User: How can a small binder cover a surface that mixes exposed hydrophobic groups with charged and amide side chains? My target is a DUF1795 domain-containing protein from a Planctomycetales bacterium.

Target: MPAQYEKQELRFQYPDNWTLADEQWDEWPHVVSVQSPSGAFWTVHSYPPGSDPQALTQEVLQTLRQEYGDVDSDVVVEDLLGNQAVGYGMDFYCLDFVVSAQTLAVTIGNATLLFVYQAEMREFGDLLPVFRAMMFSVAQSLP

Starting minibinder: MKNYTKEEARAVLEKNLSGEDIQAYVNIIAYIYPIESEETARTVARAFGFTEEEVDALIALAR

Predicted structure:
């Protein structure tokens, strides 16, 4: 049976063998992460209305470039329940591994969501449908 | 792999899920299905922790 998460505006389903972590939400953004047994990582950030999706994803890319240096990137756009999610696909080296990641941000009603998910490059393609399913699960739960 | 009718599939899933939860999972599978394949949709459902019987039921409802 899949696991479910629900806290304030964030509600979603995730694989029952993934490990969930949330942080204390004293301020924005509200952040929840899940990690696969293989070490893949999926995170959702919730921001108040008025946050700019493109600015949020640009900040993710800039942060990764500061940490890892040369990050190969391309623009990604996806429809999410009639809302345009925008961001980047990114590839970078972490020690001897190539990591593939995506970040997408979207405004749905009064929420602005930022998604960041990553895995080792050879696994990323297999996990991408699972990452997208979780992203959709958040989106469909919003009013 | 079983080919359930929609009524049979709903009955399988109702053993452990509310109607609201069933619809939420069916919507997730229906989101994946047209972008990918039935095989990928089944793999996603298994990854979430559904049994093979439940996967067959979800696919039948998402078609």
């Amino acid at each position: 049976m899949p696991a479910q998460y629900e806290k304030q505006e964030l509600r979603f389903q995730y694989p029952d063998n993934w490990t969930l972590a949330d942080e204390q939400w004293d301020e924005w953004p509200h952040v929840v992460s899940v990690q696969s047994p293989s070490g893949a990582f999926w995170t959702v950030h919730s921001y108040p209305p008025g946050s700019d999706p493109q600015a949020l994803t640009q900040e993710v890319l800039q942060t990764l470039r500061q940490e890892y240096g040369d990050v190969d990137s391309d623009v990604v756009v996806e429809d999410l329940l009639g809302n345009q999610a925008v961001g980047y696909g990114m590839d970078f080296y972490c020690l001897d591994f190539v990591v593939s990641a995506q970040t997408l941000a979207v405004t749905i009603g009064n929420a602005t969501l930022l998604f960041v998910y990553q895995a080792e490059m050879r696994e990323f393609g297999d996990l991408l449908p699972v990452f997208r399913a979780m992203m959709f699960s958040v989106a469909q739960s919003l009013p | 792999m079983k080919n359930y009718t929609k009524e049979e599939a709903r009955a399988v899933l109702e053993k452990n899920l509310s109607g609201e939860d069933i619809q939420a999972y069916v919507n997730i599978i229906a989101y994946i299905y047209p972008i990918e394949s039935e095989e990928t949709a089944r793999t996603v459902a298994r990854a979430f922790g559904f049994t093979e019987e439940e996967v067959d039921a979800l696919i039948a409802l998402a078609r």

Advisor: It has to bury the nonpolar parts while leaving polar groups access to water or a partner. Initially, binder helix 2 lies against target A133, F136 and Q140, while binder F48 and the following loop meet the target's N-terminal segment. All structures and outcomes here are computed predictions, and real binding may differ.

User: What is your best estimate: do A24I and T40V together strengthen, weaken or preserve binding?

Advisor: They strengthen it, by this prediction. In helix 2, I24 keeps the backbone hydrogen bond to target Q140 and adds packing against target Q13. In helix 3, V40 rests on target P129, as threonine does. Extra nonpolar contact may help, though neither substitution can be credited alone. This design becomes the current lead.

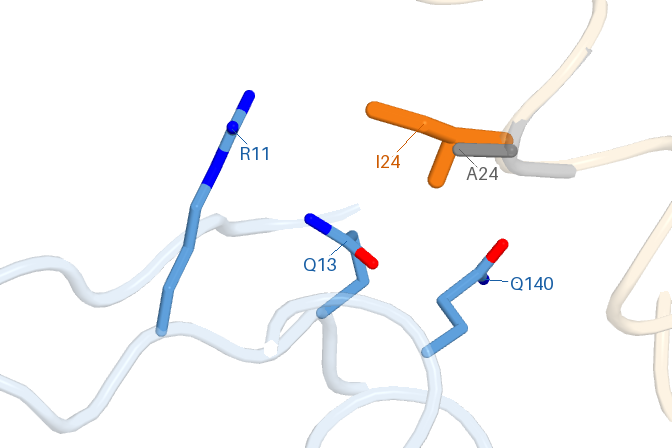
A24I beside target R11, Q13 and Q140, with the old side chain gray, the new one orange and target residues blue. Dashes in these pictures mark polar contacts in a single prediction; the text counts only contacts that most of the models share.

User: Would I35L strengthen the predicted grip?

Advisor: No, modelled binding stays roughly level. This helix 2 isoleucine only grazes target R132, and leucine finds no lasting contact, so little is lost. The current lead keeps I35.

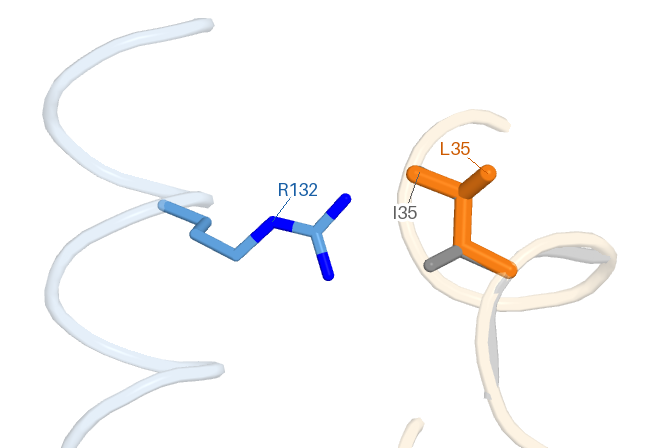
I35L beside target R132.

User: Is the design with G49A and F50L expected to bind more strongly than the current lead, or more weakly?

Advisor: Far more weakly, as modelled, so both are dropped. In the loop after helix 3, A49 loses glycine's backbone hydrogen bond to target M1, and L50 keeps target P2 but releases M1. Binder L17, I28 and I32 also lose contacts, despite gains elsewhere, including a salt bridge from binder E20 to target R11. A disturbed hold on M1 may be responsible, through either substitution or both.

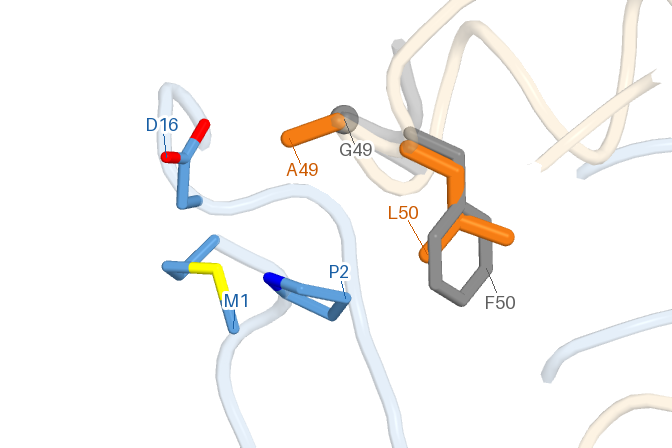
G49A and F50L beside target M1, P2 and D16.

User: Could you estimate whether P34N strengthens, weakens or preserves binding?

Advisor: It strengthens predicted binding and joins A24I and T40V in the current lead. Neither residue contacts the target steadily. Nearby, binder I35 settles against target R132, while binder Y31 leaves target L80. Replacing proline may relax helix 2, but the contacts alone do not explain the gain.

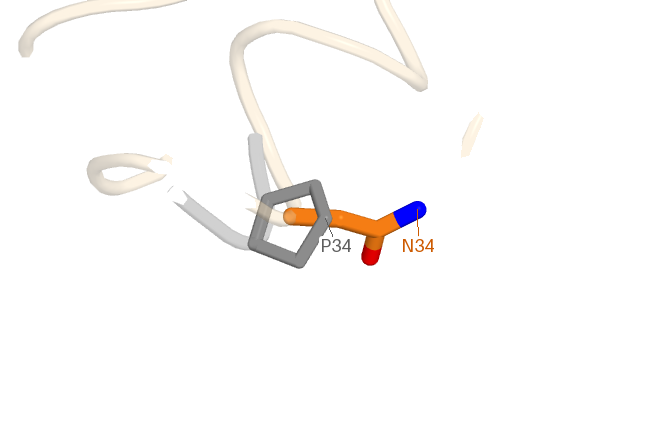
P34N, with no target residue close enough to draw.

User: Would I24S with V40T tighten the modelled grip?

Advisor: No, predicted binding is about the same, and the current lead stands. S24 trades packing on target Q13 for another hydrogen bond to target Q140, while T40 still meets target P129. Binder D21 also gains a salt bridge with target R11, so polar gains may offset lost packing.

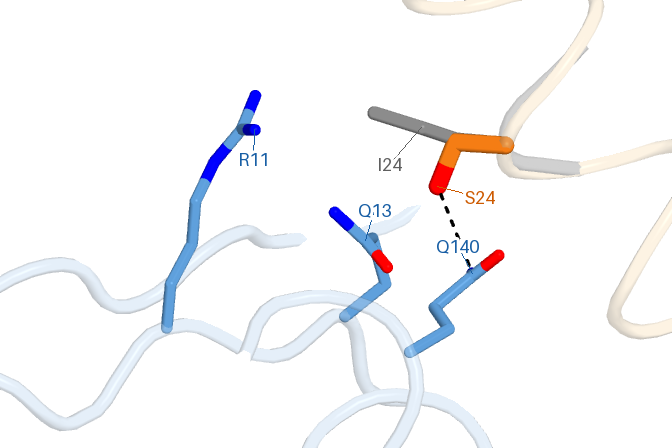
I24S beside target R11, Q13 and Q140.

User: Which describes the N16T design in the prediction, a stronger binder or a weaker one?

Advisor: Neither; it is expected to bind equivalently. In helix 1, asparagine lies against target M1, whereas threonine only brushes it, suggesting a dispensable contact. N16 stays.

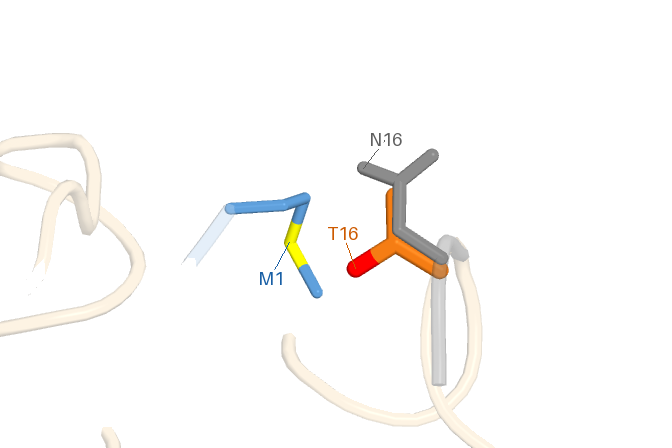
N16T beside target M1.

User: How do you estimate L17F with I35L affects binding?

Advisor: The pair preserves it, by this prediction, and is not adopted. Loop residue 17 still meets target M1, and residue 35 target R132. Binder I24 and F50 lose packing on target Q13 and M1, respectively, and binder F48 loses its backbone hydrogen bond to target D16, all without evident cost.

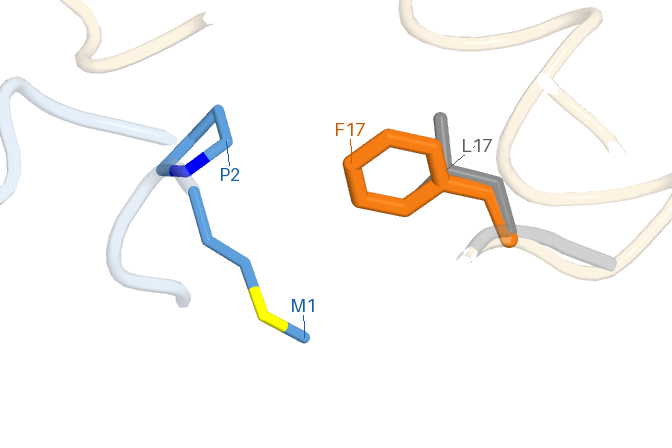
L17F beside target M1 and P2.

User: Would L17T strengthen the computed grip?

Advisor: No, expected binding hardly moves. The smaller threonine still reaches target M1, which binder Y25 now touches too, so the methionine apparently remains covered. L17 stays.

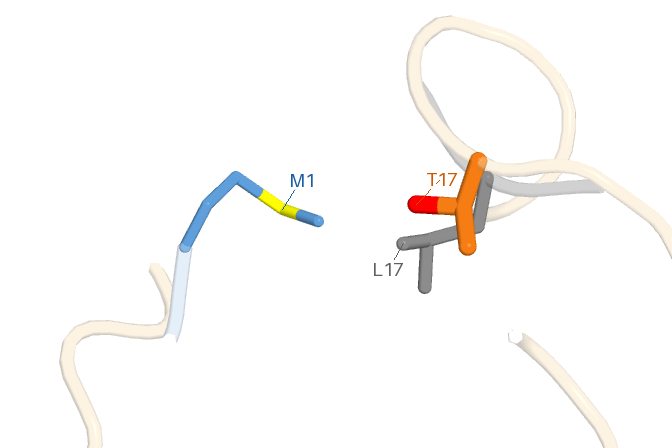
L17T beside target M1.

User: Do I35L and E54Q give a stronger or weaker predicted binder?

Advisor: Neither; it is modelled as equivalent, and the current lead remains. Leucine preserves the packing on target R132. In helix 4, residue 54 merely skims target M1, whether charged or neutral.

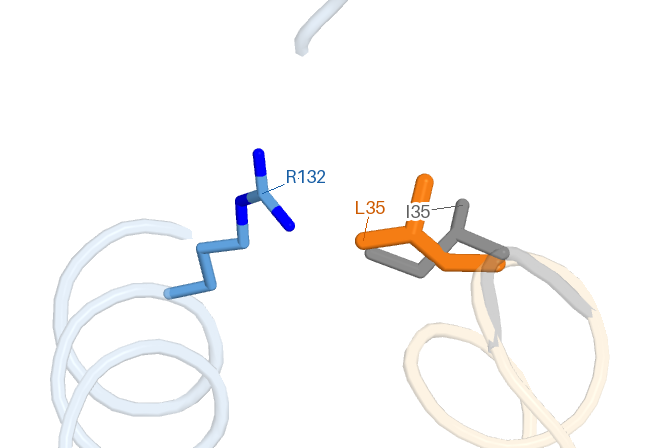
I35L beside target R132.

User: By your estimate, does I35E strengthen, weaken or preserve binding?

Advisor: It preserves predicted binding, so I35 stays. Packing on target R132 gives way to a salt bridge, and binder Y31 gains a hydrogen bond to that arginine. The cost of stripping water from the charges may cancel the benefit.

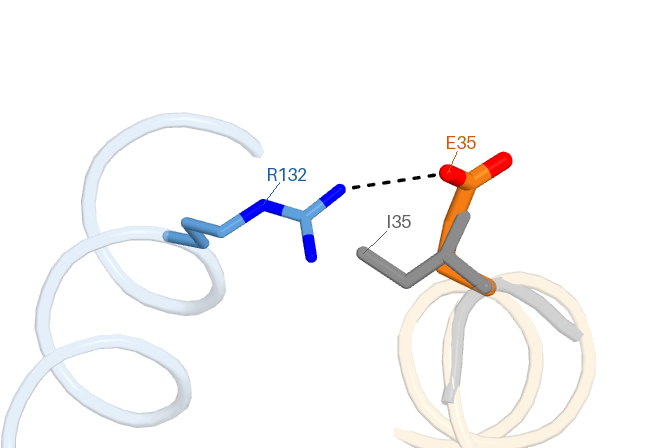
I35E beside target R132.

User: Would F48Y with G49K improve the predicted grip?

Advisor: No, computed binding stays similar, and neither is kept. In helix 3, Y48 retains most of phenylalanine's packing and hydrogen-bonds to the target Q13 backbone, but loses target M134 and the backbone bond to target D16. K49 keeps the backbone bond to target M1 and adds contact with target D16 and N17. Glycine therefore seems not to be essential here.

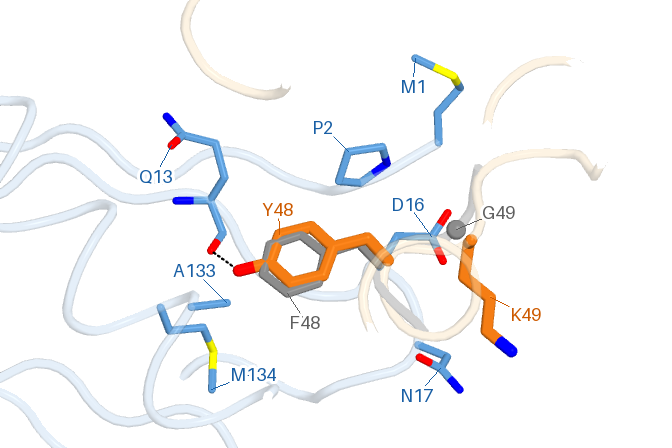
F48Y and G49K beside target M1, P2, Q13, D16, N17, A133 and M134.

User: Is A47G expected to make a stronger binder or a weaker one?

Advisor: Neither; predicted binding is comparable. This helix 3 alanine only brushes target P15, D16, N17 and V130, and glycine gives up just the faint V130 contact. A47 stays.

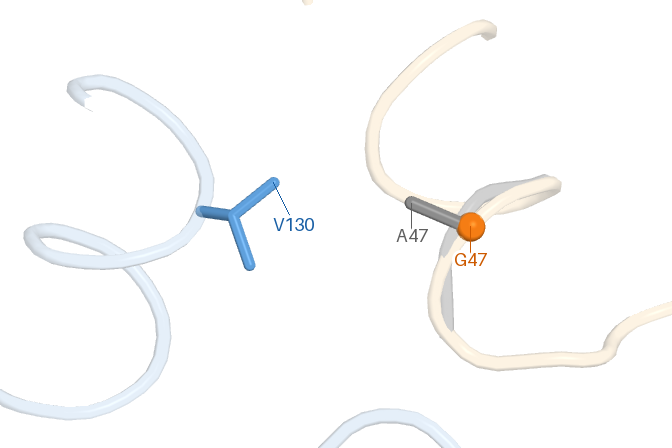
A47G beside target V130.

User: What is your estimate for F48L?

Advisor: It preserves binding, as modelled, and is not carried forward. Leucine keeps target P2, Y14 and P15 and the backbone bond to D16, but no longer reaches target Q13, A133 or M134. The ring's wider reach appears unnecessary.

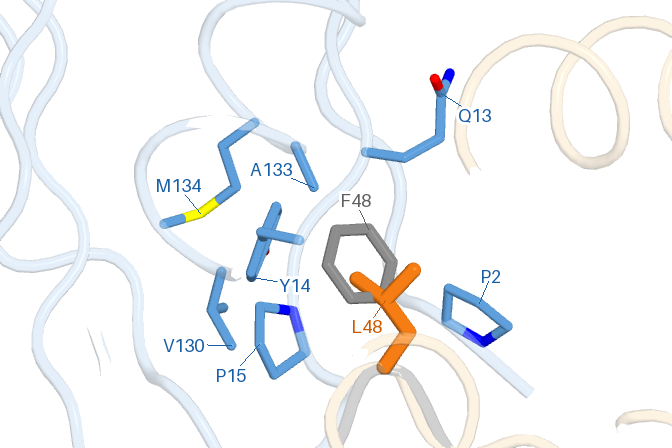
F48L beside target P2, Q13, Y14, P15, V130, A133 and M134.

User: Would L17S with F48L strengthen the modelled hold?

Advisor: No, predicted binding remains near that of the current lead, which stands. S17 scarcely reaches target M1, and L48 packs against only target Y14 and P15, without the backbone bond. Binder Y25 picks up target M1, though the contacts do not fully explain this tolerance.

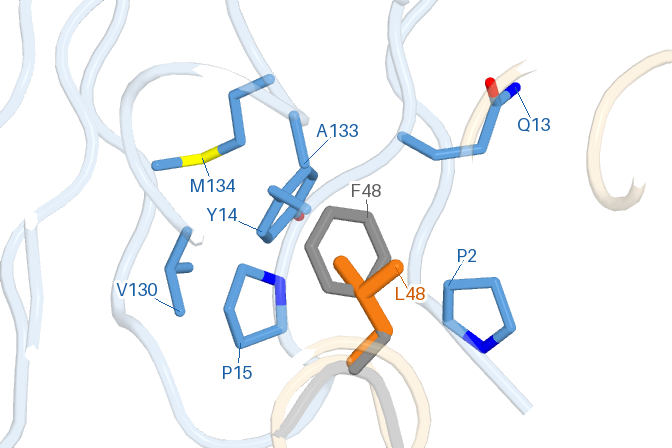
F48L beside target P2, Q13, Y14, P15, V130, A133 and M134.

User: Which better describes Y31L, stronger or weaker predicted binding?

Advisor: Weaker, in the prediction, so Y31 stays. From helix 2, tyrosine hydrogen-bonds to target E78 and lies against target R132 and F136. Leucine keeps only F136, and binder I32 and I35 also lose R132. The hydroxyl-bearing ring probably suits this mixed patch by providing both packing and a polar partner.

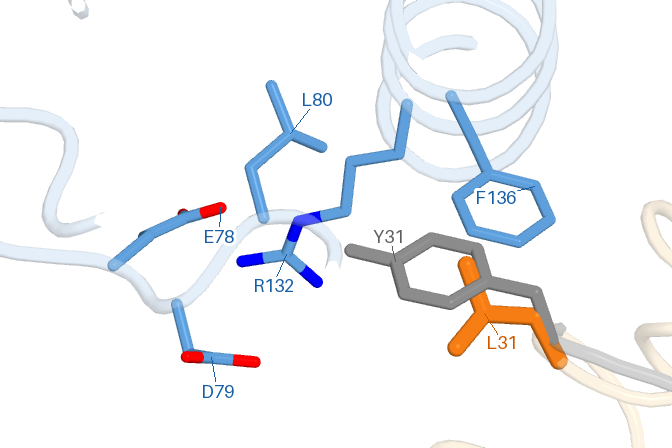
Y31L beside target E78, D79, L80, R132 and F136.

User: Could you estimate whether I35M strengthens, weakens or preserves binding?

Advisor: It preserves computed binding and is not adopted. Methionine takes over isoleucine's contact with target R132. Binder Y31 and I32 lose that arginine, while Y31 gains a hydrogen bond to the target D79 backbone, perhaps in compensation.

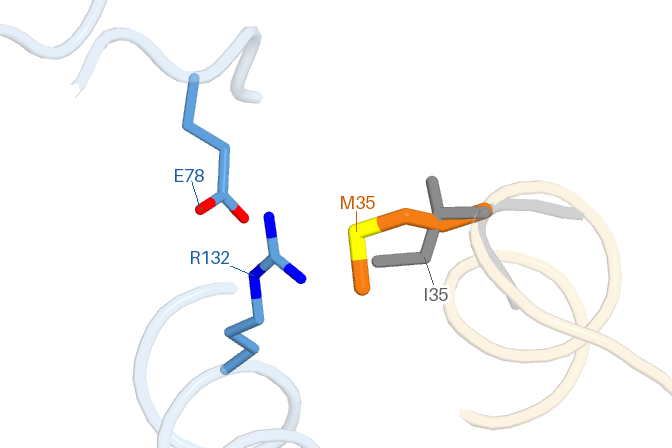
I35M beside target E78 and R132.

User: Would F48M strengthen the expected grip?

Advisor: No, modelled binding is roughly unchanged, and F48 stays. Methionine retains target P2, Q13 and Y14 but loses the ring's other contacts and the backbone bond. As with leucine, partial hydrophobic coverage seems sufficient.

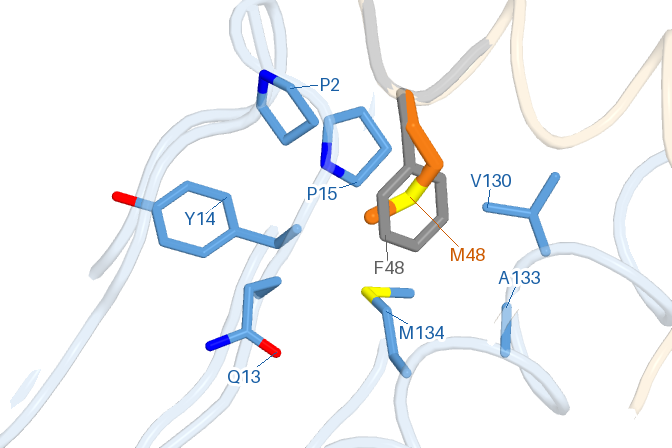
F48M beside target P2, Q13, Y14, P15, V130, A133 and M134.

User: Which design is best overall?

Advisor: The one carrying A24I, P34N and T40V. It is predicted to bind far better than the start, with a confidently modelled interface.

Sequence: MKNYTKEEARAVLEKNLSGEDIQIYVNIIAYIYNIESEEVARTVARAFGFTEEEVDALIALAR

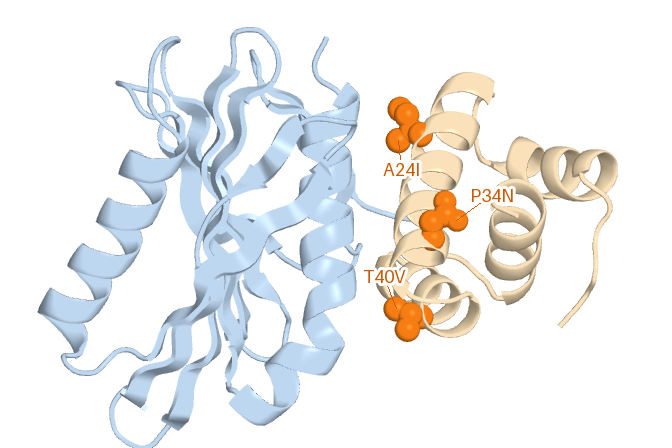
The final complex, with the target pale blue, the binder pale orange and side chains that differ from the start as orange spheres.

User: What does this target want from a binder?

Advisor: The predictions favor a helix 2 that combines nonpolar packing with polar partners. Binder I28 and I32 cover the patch around target A133, binder N27 and the residue 24 backbone hydrogen-bond to target Q140, and binder E36 pairs with target R132, though these contacts are not tested individually. Tyrosine is favored over leucine at binder position 31, where it reaches target E78, and asparagine over proline at 34. Binder I24 with V40 does about as well as S24 with T40.

Binder V40 and V44 cover target P129, while position 48 accepts several large, mostly hydrophobic side chains. Binder positions 17 and 35 are permissive, and an added salt bridge at 35 brings no predicted gain. The predictions also favor keeping the loop against target M1, through the backbone of binder residue 49 and the ring of F50, and avoiding G49A combined with F50L.